A phenylalanine on one of the target's helices sits at the heart of this binding site, with small nonpolar residues, strands and loops around it. The target is an (S)-ureidoglycine aminohydrolase cupin domain-containing protein from Listeria booriae, possibly just one domain of it, and the binder is a 93-residue helical minibinder. Every structure and outcome here is computed, and nothing has been measured.

Target sequence: MSVLKVVKKPIIAKAVQFTGDNSFSINALIALCGSVDVYEECFFFKDGELFVRTLEGEFRVTKGSYVIKGNFNEFWAIKEHIFNETYEIT

Starting binder: QIDKMSPKEIKELLTDNFIDLVSAAQKAIKELEENDDDDAKKAFKKRIQDLKNAAKSFKKFLKKVTDSDLKGFVKFLIKMANDMIEYLEELLQ

Co-folded model of the target and the binder:
């Protein structure tokens, strides 16, 4: 068994902040997705909370979190303080 | 420049520009919530105007689009922009 030393390749991604269940925030997500169809495939509400569907499961997107779109149309969410420490807005 | 781009490339360009406007508006909302002064209100109103200008530009561009998928996408952006403008204007009331 060996432990690999790795460096993540830097990529430019697109992001929007989820500010709650309001038309601005939802339209921002739909715009990030590029269509209503992709939005509905990747995101849903359950008990008033937004969730993102990933290959690894469904994860809650808390108010204030950033939703990131990768270069292969994959989506994930990062809490605001982690986003501020790990991403640079260009 | 746009005349040389595929419909897919144009959709990406329009999406990128629209996301920038959304991000600027989100920042202005946050600043207004933190400090409801004249400077924050002025910045907020500017973001609304930027969205209005973008919607106007999308409408002008829509008249030149022949690809049906791109036409639908530009109409979609116009609807989203108008919905966002309405929401933002309600926040000022």
């Amino acid at each position: 068994m060996s432990v690999l030393k790795v460096v993540k390749k830097p990529i430019i991604a697109k992001a929007v902040q989820f500010t709650g269940d309001n038309s601005f925030s939802i339209n921002a997500l739909i715009a990030l997705c590029g269509s209503v169809d992709v939005y509905e495939e990747c995101f849903f509400f359950k008990d008033g909370e937004l969730f993102v569907r990933t290959l690894e499961g469904e994860f809650r997107v808390t108010k204030g979190s950033y939703v990131i779109k990768g270069n292969f149309n994959e989506f994930w969410a990062i809490k605001e303080h982690i986003f501020n420490e790990t991403y640079e807005i260009t | 420049q746009i005349d040389k781009m595929s419909p897919k490339e144009i959709k990406e360009l329009l999406t990128d520009n629209f996301i920038d406007l959304v991000s600027a508006a989100q920042k202005a909302i946050k600043e207004l919530e933190e400090n409801d002064d004249d400077d924050a209100k002025k910045a907020f109103k500017k973001r609304i105007q930027d969205l209005k200008n973008a919607a106007k530009s999308f409408k002008k561009f829509l008249k030149k689009v022949t690809d049906s998928d791109l036409k639908g996408f530009v109409k979609f952006l116009i609807k989203m922009a108008n919905d966002m403008i309405e929401y933002l204007e309600e926040l000022l009331q």

The binder lays its first and third helices against the site, flanking that phenylalanine, the target's Phe24. Each step makes one or more substitutions in the baseline, the best design so far, and is compared with it.

What does T15L do in the binder's first helix, where Thr15 only grazes the target's Lys14 and Ala31?

Prediction: Affinity increases, and T15L enters the baseline. Leu15 packs on the target's Lys14, probably because leucine suits the nonpolar stem of a lysine better than a short, polar threonine does.

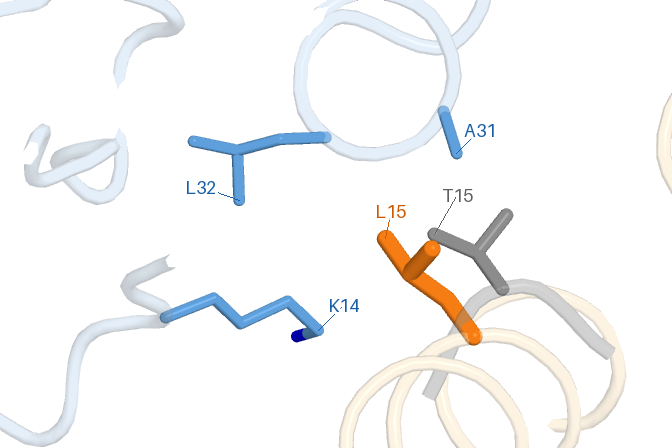
T15L near the target's Lys14, Ala31 and Leu32, with the old side chain gray, the new one orange and target residues blue. These views use one predicted model apiece and draw its polar contacts as dashes; some don't hold up in repeat predictions, and the text doesn't count them.

In the third helix, Met84 lies against the target's Phe24, Asn27 and Ala28. How does M84L fare?

Prediction: The variant is a poorer predicted binder and is dropped. Leu84 keeps the target's Phe24 and Asn27 but loses Ala28, suggesting that this position needs more reach than leucine offers.

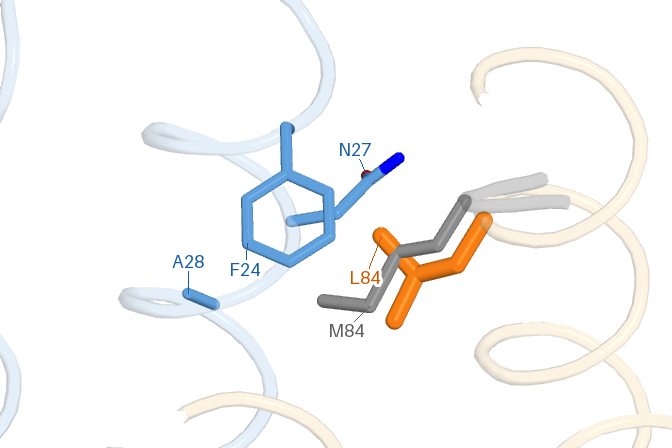
M84L with the target's Phe24, Asn27 and Ala28.

What about V22I, S23N and L51F together? Val22 packs on the target's Phe24, while Ser23 and the second helix's Leu51 have no consistent target contact.

Prediction: Affinity rises, and all three are carried forward. Ile22 touches the target's Ala28 as well as Phe24, Asn23 hydrogen-bonds to the backbone of the target's Ala15, and Phe51 stays off the interface. Fuller packing and the new bond may both help, but no substitution can be credited alone.

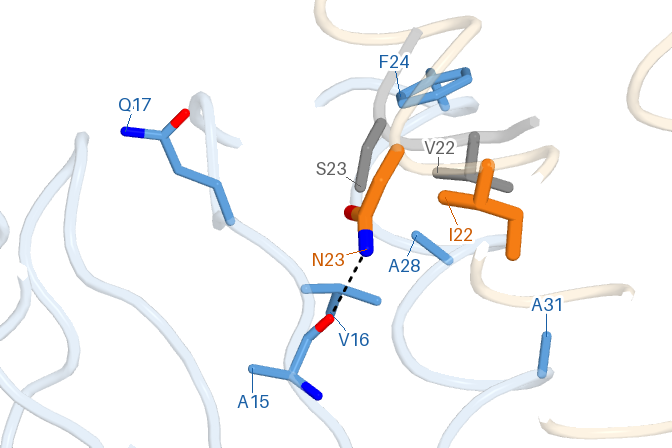
V22I and S23N near the target's Ala15, Phe24 and Ala28.

Gln26, in the first helix, rests on the target's Phe24. What follows from Q26Y?

Prediction: Affinity falls sharply, so glutamine stays. Tyr26 hydrogen-bonds to the target's Gln17 and packs on Gln17, Thr19 and Phe24, but the binder's Met84 loses the target's Ala28. The bulky ring may disturb how the helices sit.

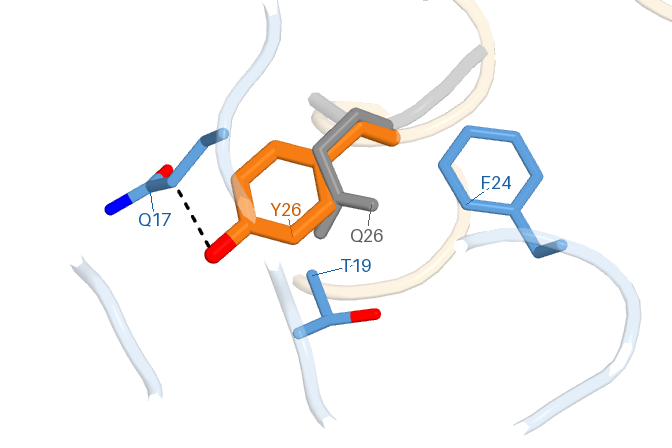
Q26Y with the target's Gln17, Thr19 and Phe24.

Near the end of the third helix, Leu88 just brushes the target's Phe24. What is the effect of L88Y?

Prediction: This step is predicted to be highly damaging and is discarded. Tyr88 does pack on the target's Phe24, so the contacts leave the loss unexplained.

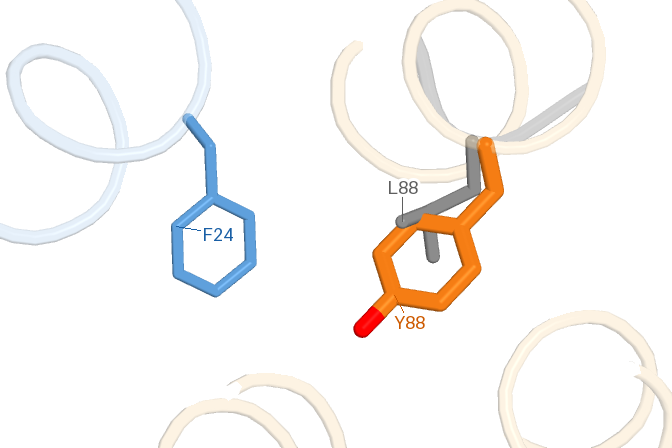
L88Y beside the target's Phe24.

Phe73, in the third helix, covers the target's loop residue Gly34. How does F73W compare?

Prediction: It is predicted to impair binding, and phenylalanine remains. Trp73 still covers the glycine, but contacts shift elsewhere, with the binder's Ile19 leaving the target's Leu32 and the binder's Ile29 leaving Phe24. The larger ring may nudge the whole binder.

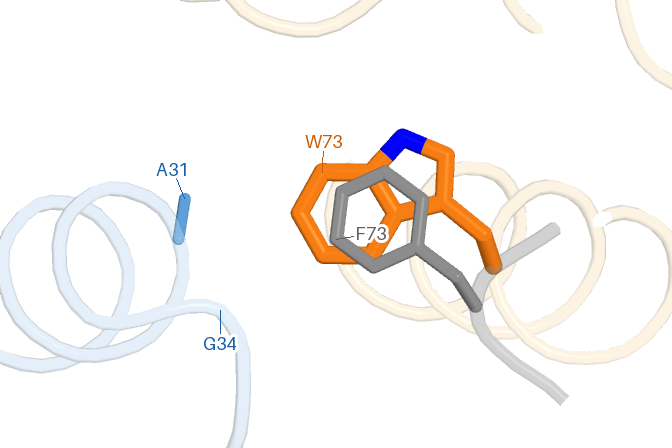
F73W near the target's Ala31 and Gly34.

What happens with D83K, where the third helix's Asp83 hardly reaches the target's Asn27?

Prediction: The substitution is predicted to be advantageous and joins the baseline. Lys83 packs on the target's Asn27, the binder's Lys30 forms a salt bridge with the target's Glu80, and the binder's Leu88 settles on Phe24. Lysine's greater length is a plausible cause, though the charge reversal could also matter.

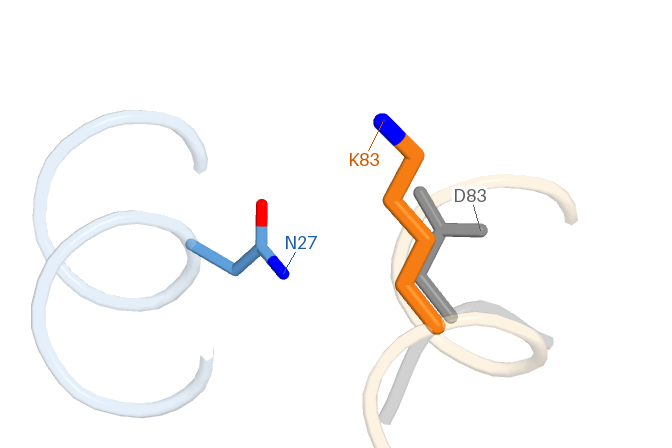
D83K beside the target's Asn27.

Glu9, early in the first helix, makes no lasting contact with the target. What does E9Q change?

Prediction: Affinity is about the same, and the baseline stands. Gln9 is also clear of the target, so this charge seems to matter little.

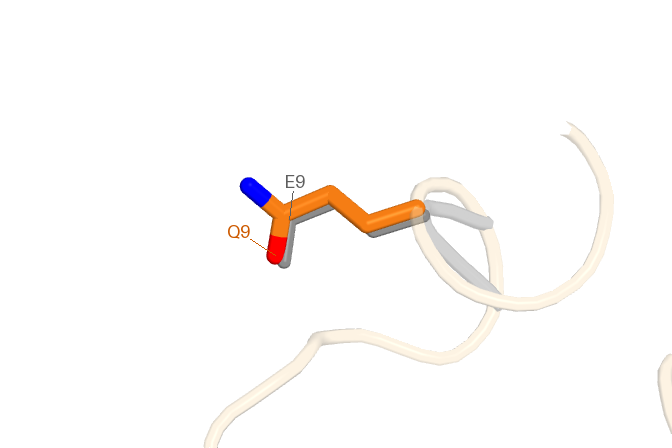
E9Q, with no target residue close enough to draw.

The binder's Lys30 forms a salt bridge with the target's Glu80. What comes of K30N?

Prediction: The change is predicted to be tolerated, but with no gain it is not kept. Asn30 gives up the bridge and only skims the target's Gln17. The ion pair apparently adds little, as is common where water competes for charges.

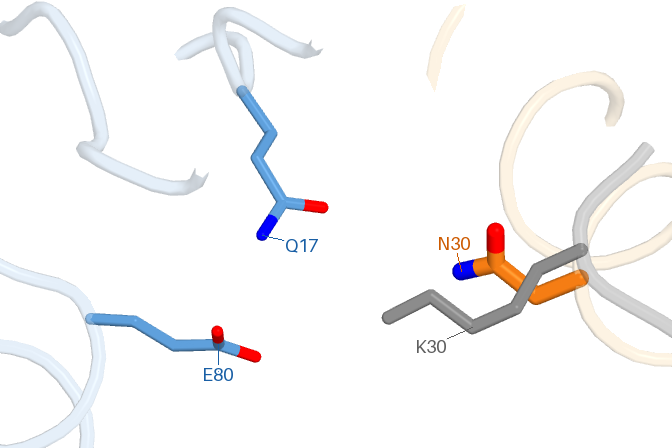
K30N with the target's Gln17 and Glu80.

How do F73V, F76M and Y87F act together in the third helix? Phe73 lies on the target's Gly34, Phe76 on its Ile30, Ala31, Gly34 and Ser35, and Tyr87 on its Phe24.

Prediction: Affinity decreases steeply, and none is retained. Val73 scarcely meets the target's Gly34, Met76 keeps only Ile30 and Ser35, and Phe87 touches Ser23 and Phe24. The binder's Asn23 also loses its backbone hydrogen bond. Removing the rings over the target's loop is a likely cause, though the effects cannot be separated.

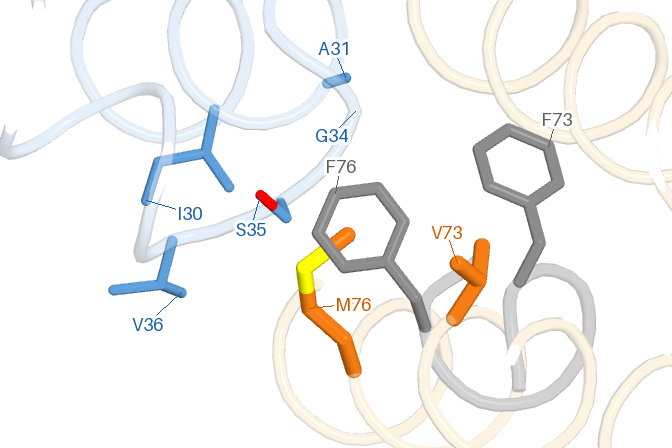
F73V and F76M near the target's Ile30, Ala31, Gly34 and Ser35.

In the first helix, Asp16 pairs with the target's Lys14 in a salt bridge. Where does D16E lead?

Prediction: Affinity holds roughly level, and aspartate stays. Glu16 makes only glancing contact with the target's Lys14, and the binder's Lys30 loses its bridge too. Neither pairing appears essential.

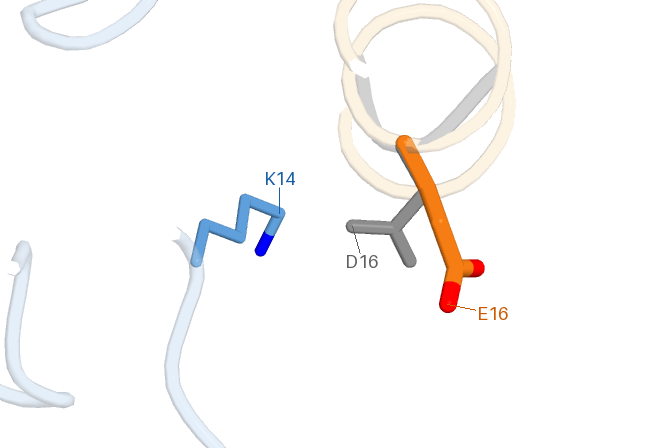
D16E beside the target's Lys14.

What does F76Y do, adding a hydroxyl to the ring that spans the target's Ile30, Ala31, Gly34 and Ser35?

Prediction: It is predicted to impair binding severely and is rejected. Tyr76 hydrogen-bonds to the backbone of the target's Ile30 and Ala31 but no longer packs on Ala31, while the binder's Ile19 and Ile29 lose the target's Val16 and Phe24, respectively. Accommodating a polar group in this snug spot may cost more than the bonds return.

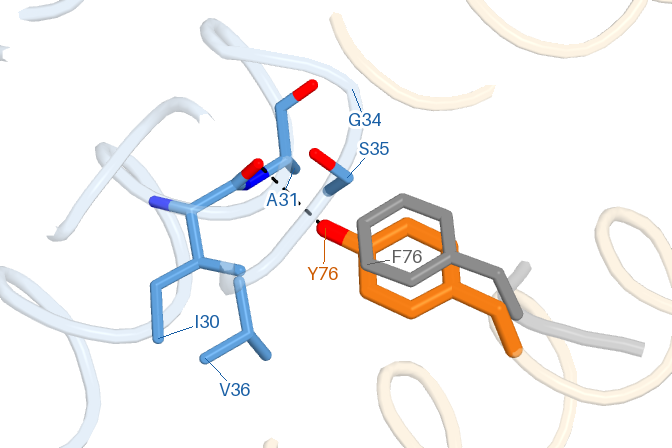
F76Y with the target's Ile30, Ala31, Gly34 and Ser35.

What about I2L, E31A and K41R, in the binder's opening loop, first helix and second helix, where none of the old residues steadily touches the target?

Prediction: Affinity is essentially unchanged, and the set is left behind. The new residues also stay off the interface, which probably explains the result. The salt bridge from the binder's Lys30 again disappears without evident cost.

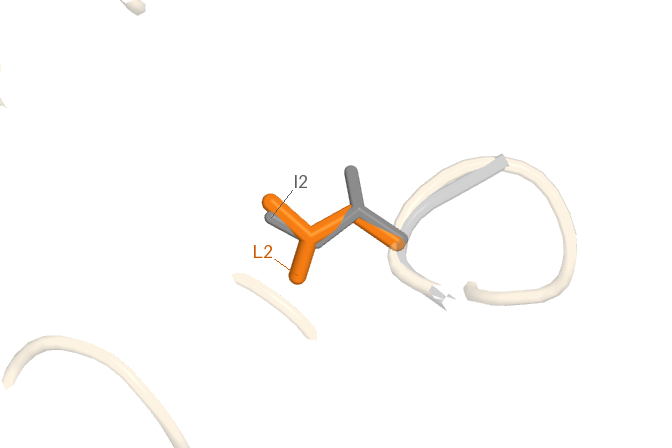
I2L, with no target residue near enough to show.

In the third helix, Met80 touches the target's Ile30, Lys83 its Asn27 and Tyr87 its Phe24. What is the result of M80W, K83V and Y87F?

Prediction: This is a much poorer predicted binder, and the baseline is kept. No reliable binding arrangement emerges, so new contacts cannot be read. Tryptophan might crowd the target's helix and valine might fall short of it, but neither is tested alone.

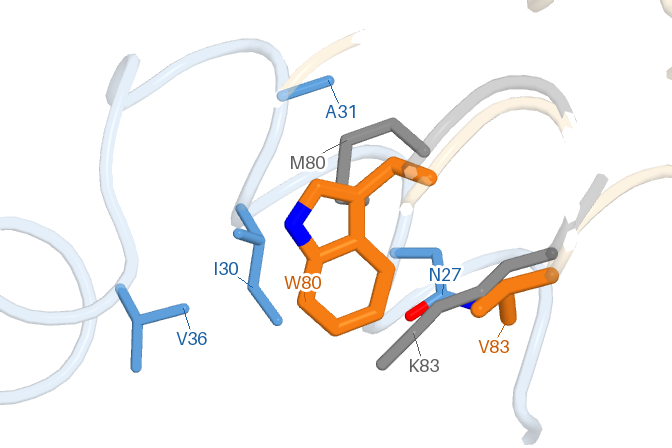
M80W and K83V near the target's Asn27, Ile30 and Ala31.

The binder's Met84 still packs on the target's Phe24, Asn27 and Ala28. How does M84Y do?

Prediction: Tyrosine is predicted to be tolerated, with no clear gain, so methionine remains. Tyr84 packs on the target's Phe24 and Asn27 and hydrogen-bonds to the backbone of Phe24 and Ala28, although the binder's Lys83 loses Asn27. Like methionine and unlike leucine, it reaches Ala28, supporting the idea that length matters here.

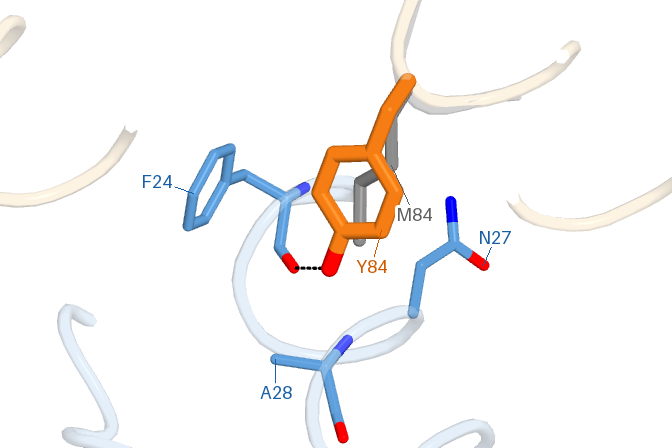
M84Y with the target's Phe24, Asn27 and Ala28.

What follows from E12P, F76L and L88I? The binder's Glu12 forms a salt bridge with the target's Lys14, Phe76 spans the target's Ile30, Ala31, Gly34 and Ser35, and Leu88 meets its Phe24.

Prediction: Affinity falls a long way, and all three are dropped. The complex is too uncertain to assign contacts. Proline could disrupt the first helix, and Leu76 offers less surface than a ring, but the blame cannot be apportioned.

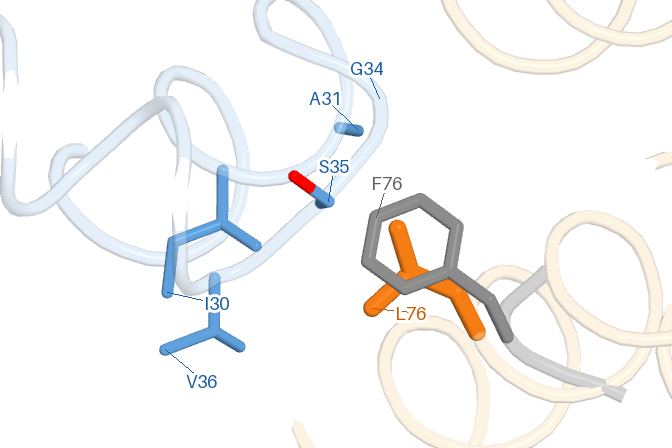
F76L near the target's Ile30, Ala31, Gly34 and Ser35.

The binder's Tyr87 leans on the target's Phe24. What is the effect of Y87W?

Prediction: Affinity decreases, so tyrosine is retained. Trp87 spreads over the target's Asn22, Ser23 and Phe24. The contacts give no clear reason, though covering polar residues with a large ring may be unfavorable.

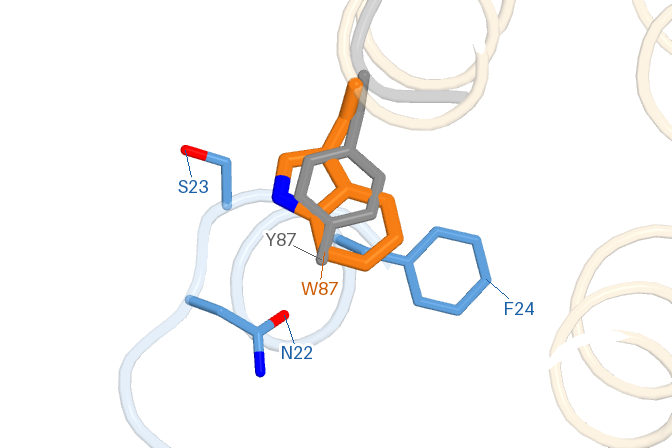
Y87W with the target's Asn22, Ser23 and Phe24.

How do I19A, F73I and L88F fare, where Ile19 packs on the target's Val16 and Leu32, Phe73 on its Gly34 and Leu88 on its Phe24?

Prediction: The combination is predicted to be very damaging and is not adopted. The binder has no dependable placement on the target. Smaller side chains at 19 and 73 may leave gaps, and a ring at 88 may fit badly, but none is isolated.

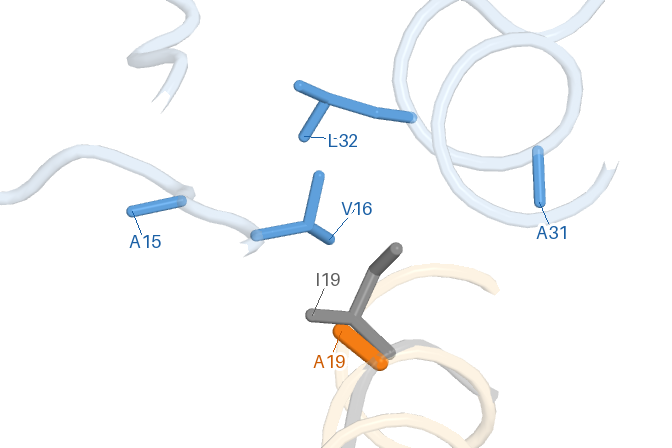
I19A near the target's Ala15, Val16, Ala31 and Leu32.

The best design overall carries T15L, V22I, S23N, L51F and D83K. It is a far better predicted binder than the start, and its interface is modelled with confidence.

Final binder: QIDKMSPKEIKELLLDNFIDLINAAQKAIKELEENDDDDAKKAFKKRIQDFKNAAKSFKKFLKKVTDSDLKGFVKFLIKMANKMIEYLEELLQ

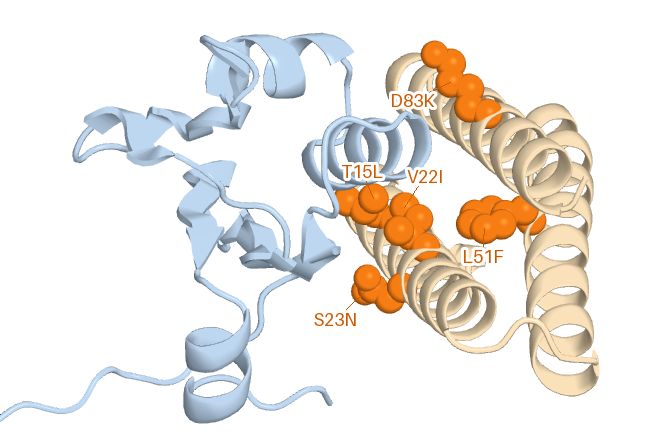
The final complex, with the target pale blue, the binder pale orange and side chains that differ from the start as orange spheres.

For this target, the predictions favor a close-fitting, mostly nonpolar surround for its Phe24, supplied by the binder's Ile22, Ala25, Gln26, Ile29, Met84, Tyr87 and Leu88. Position 84 seems to need a side chain long enough to reach the target's Ala28, such as methionine or tyrosine. Phenylalanines at binder positions 73 and 76 are preferred over the target's Gly34 loop, while the binder's Phe18, Ile19 and Met80 supply further nonpolar packing.

The predictions also favor leucine at binder position 15 against the target's Lys14 and lysine at 83 against its Asn27. Asn23, bonded to the target's backbone, is supported only in combination with Ile22 and Phe51. The salt bridges from binder positions 16 and 30 look individually dispensable. The substitutions to avoid are tyrosine at 26, 76 or 88, tryptophan at 73 or 87, and leucine at 84, since extra bulk or hydrogen bonds do not by themselves raise predicted affinity here.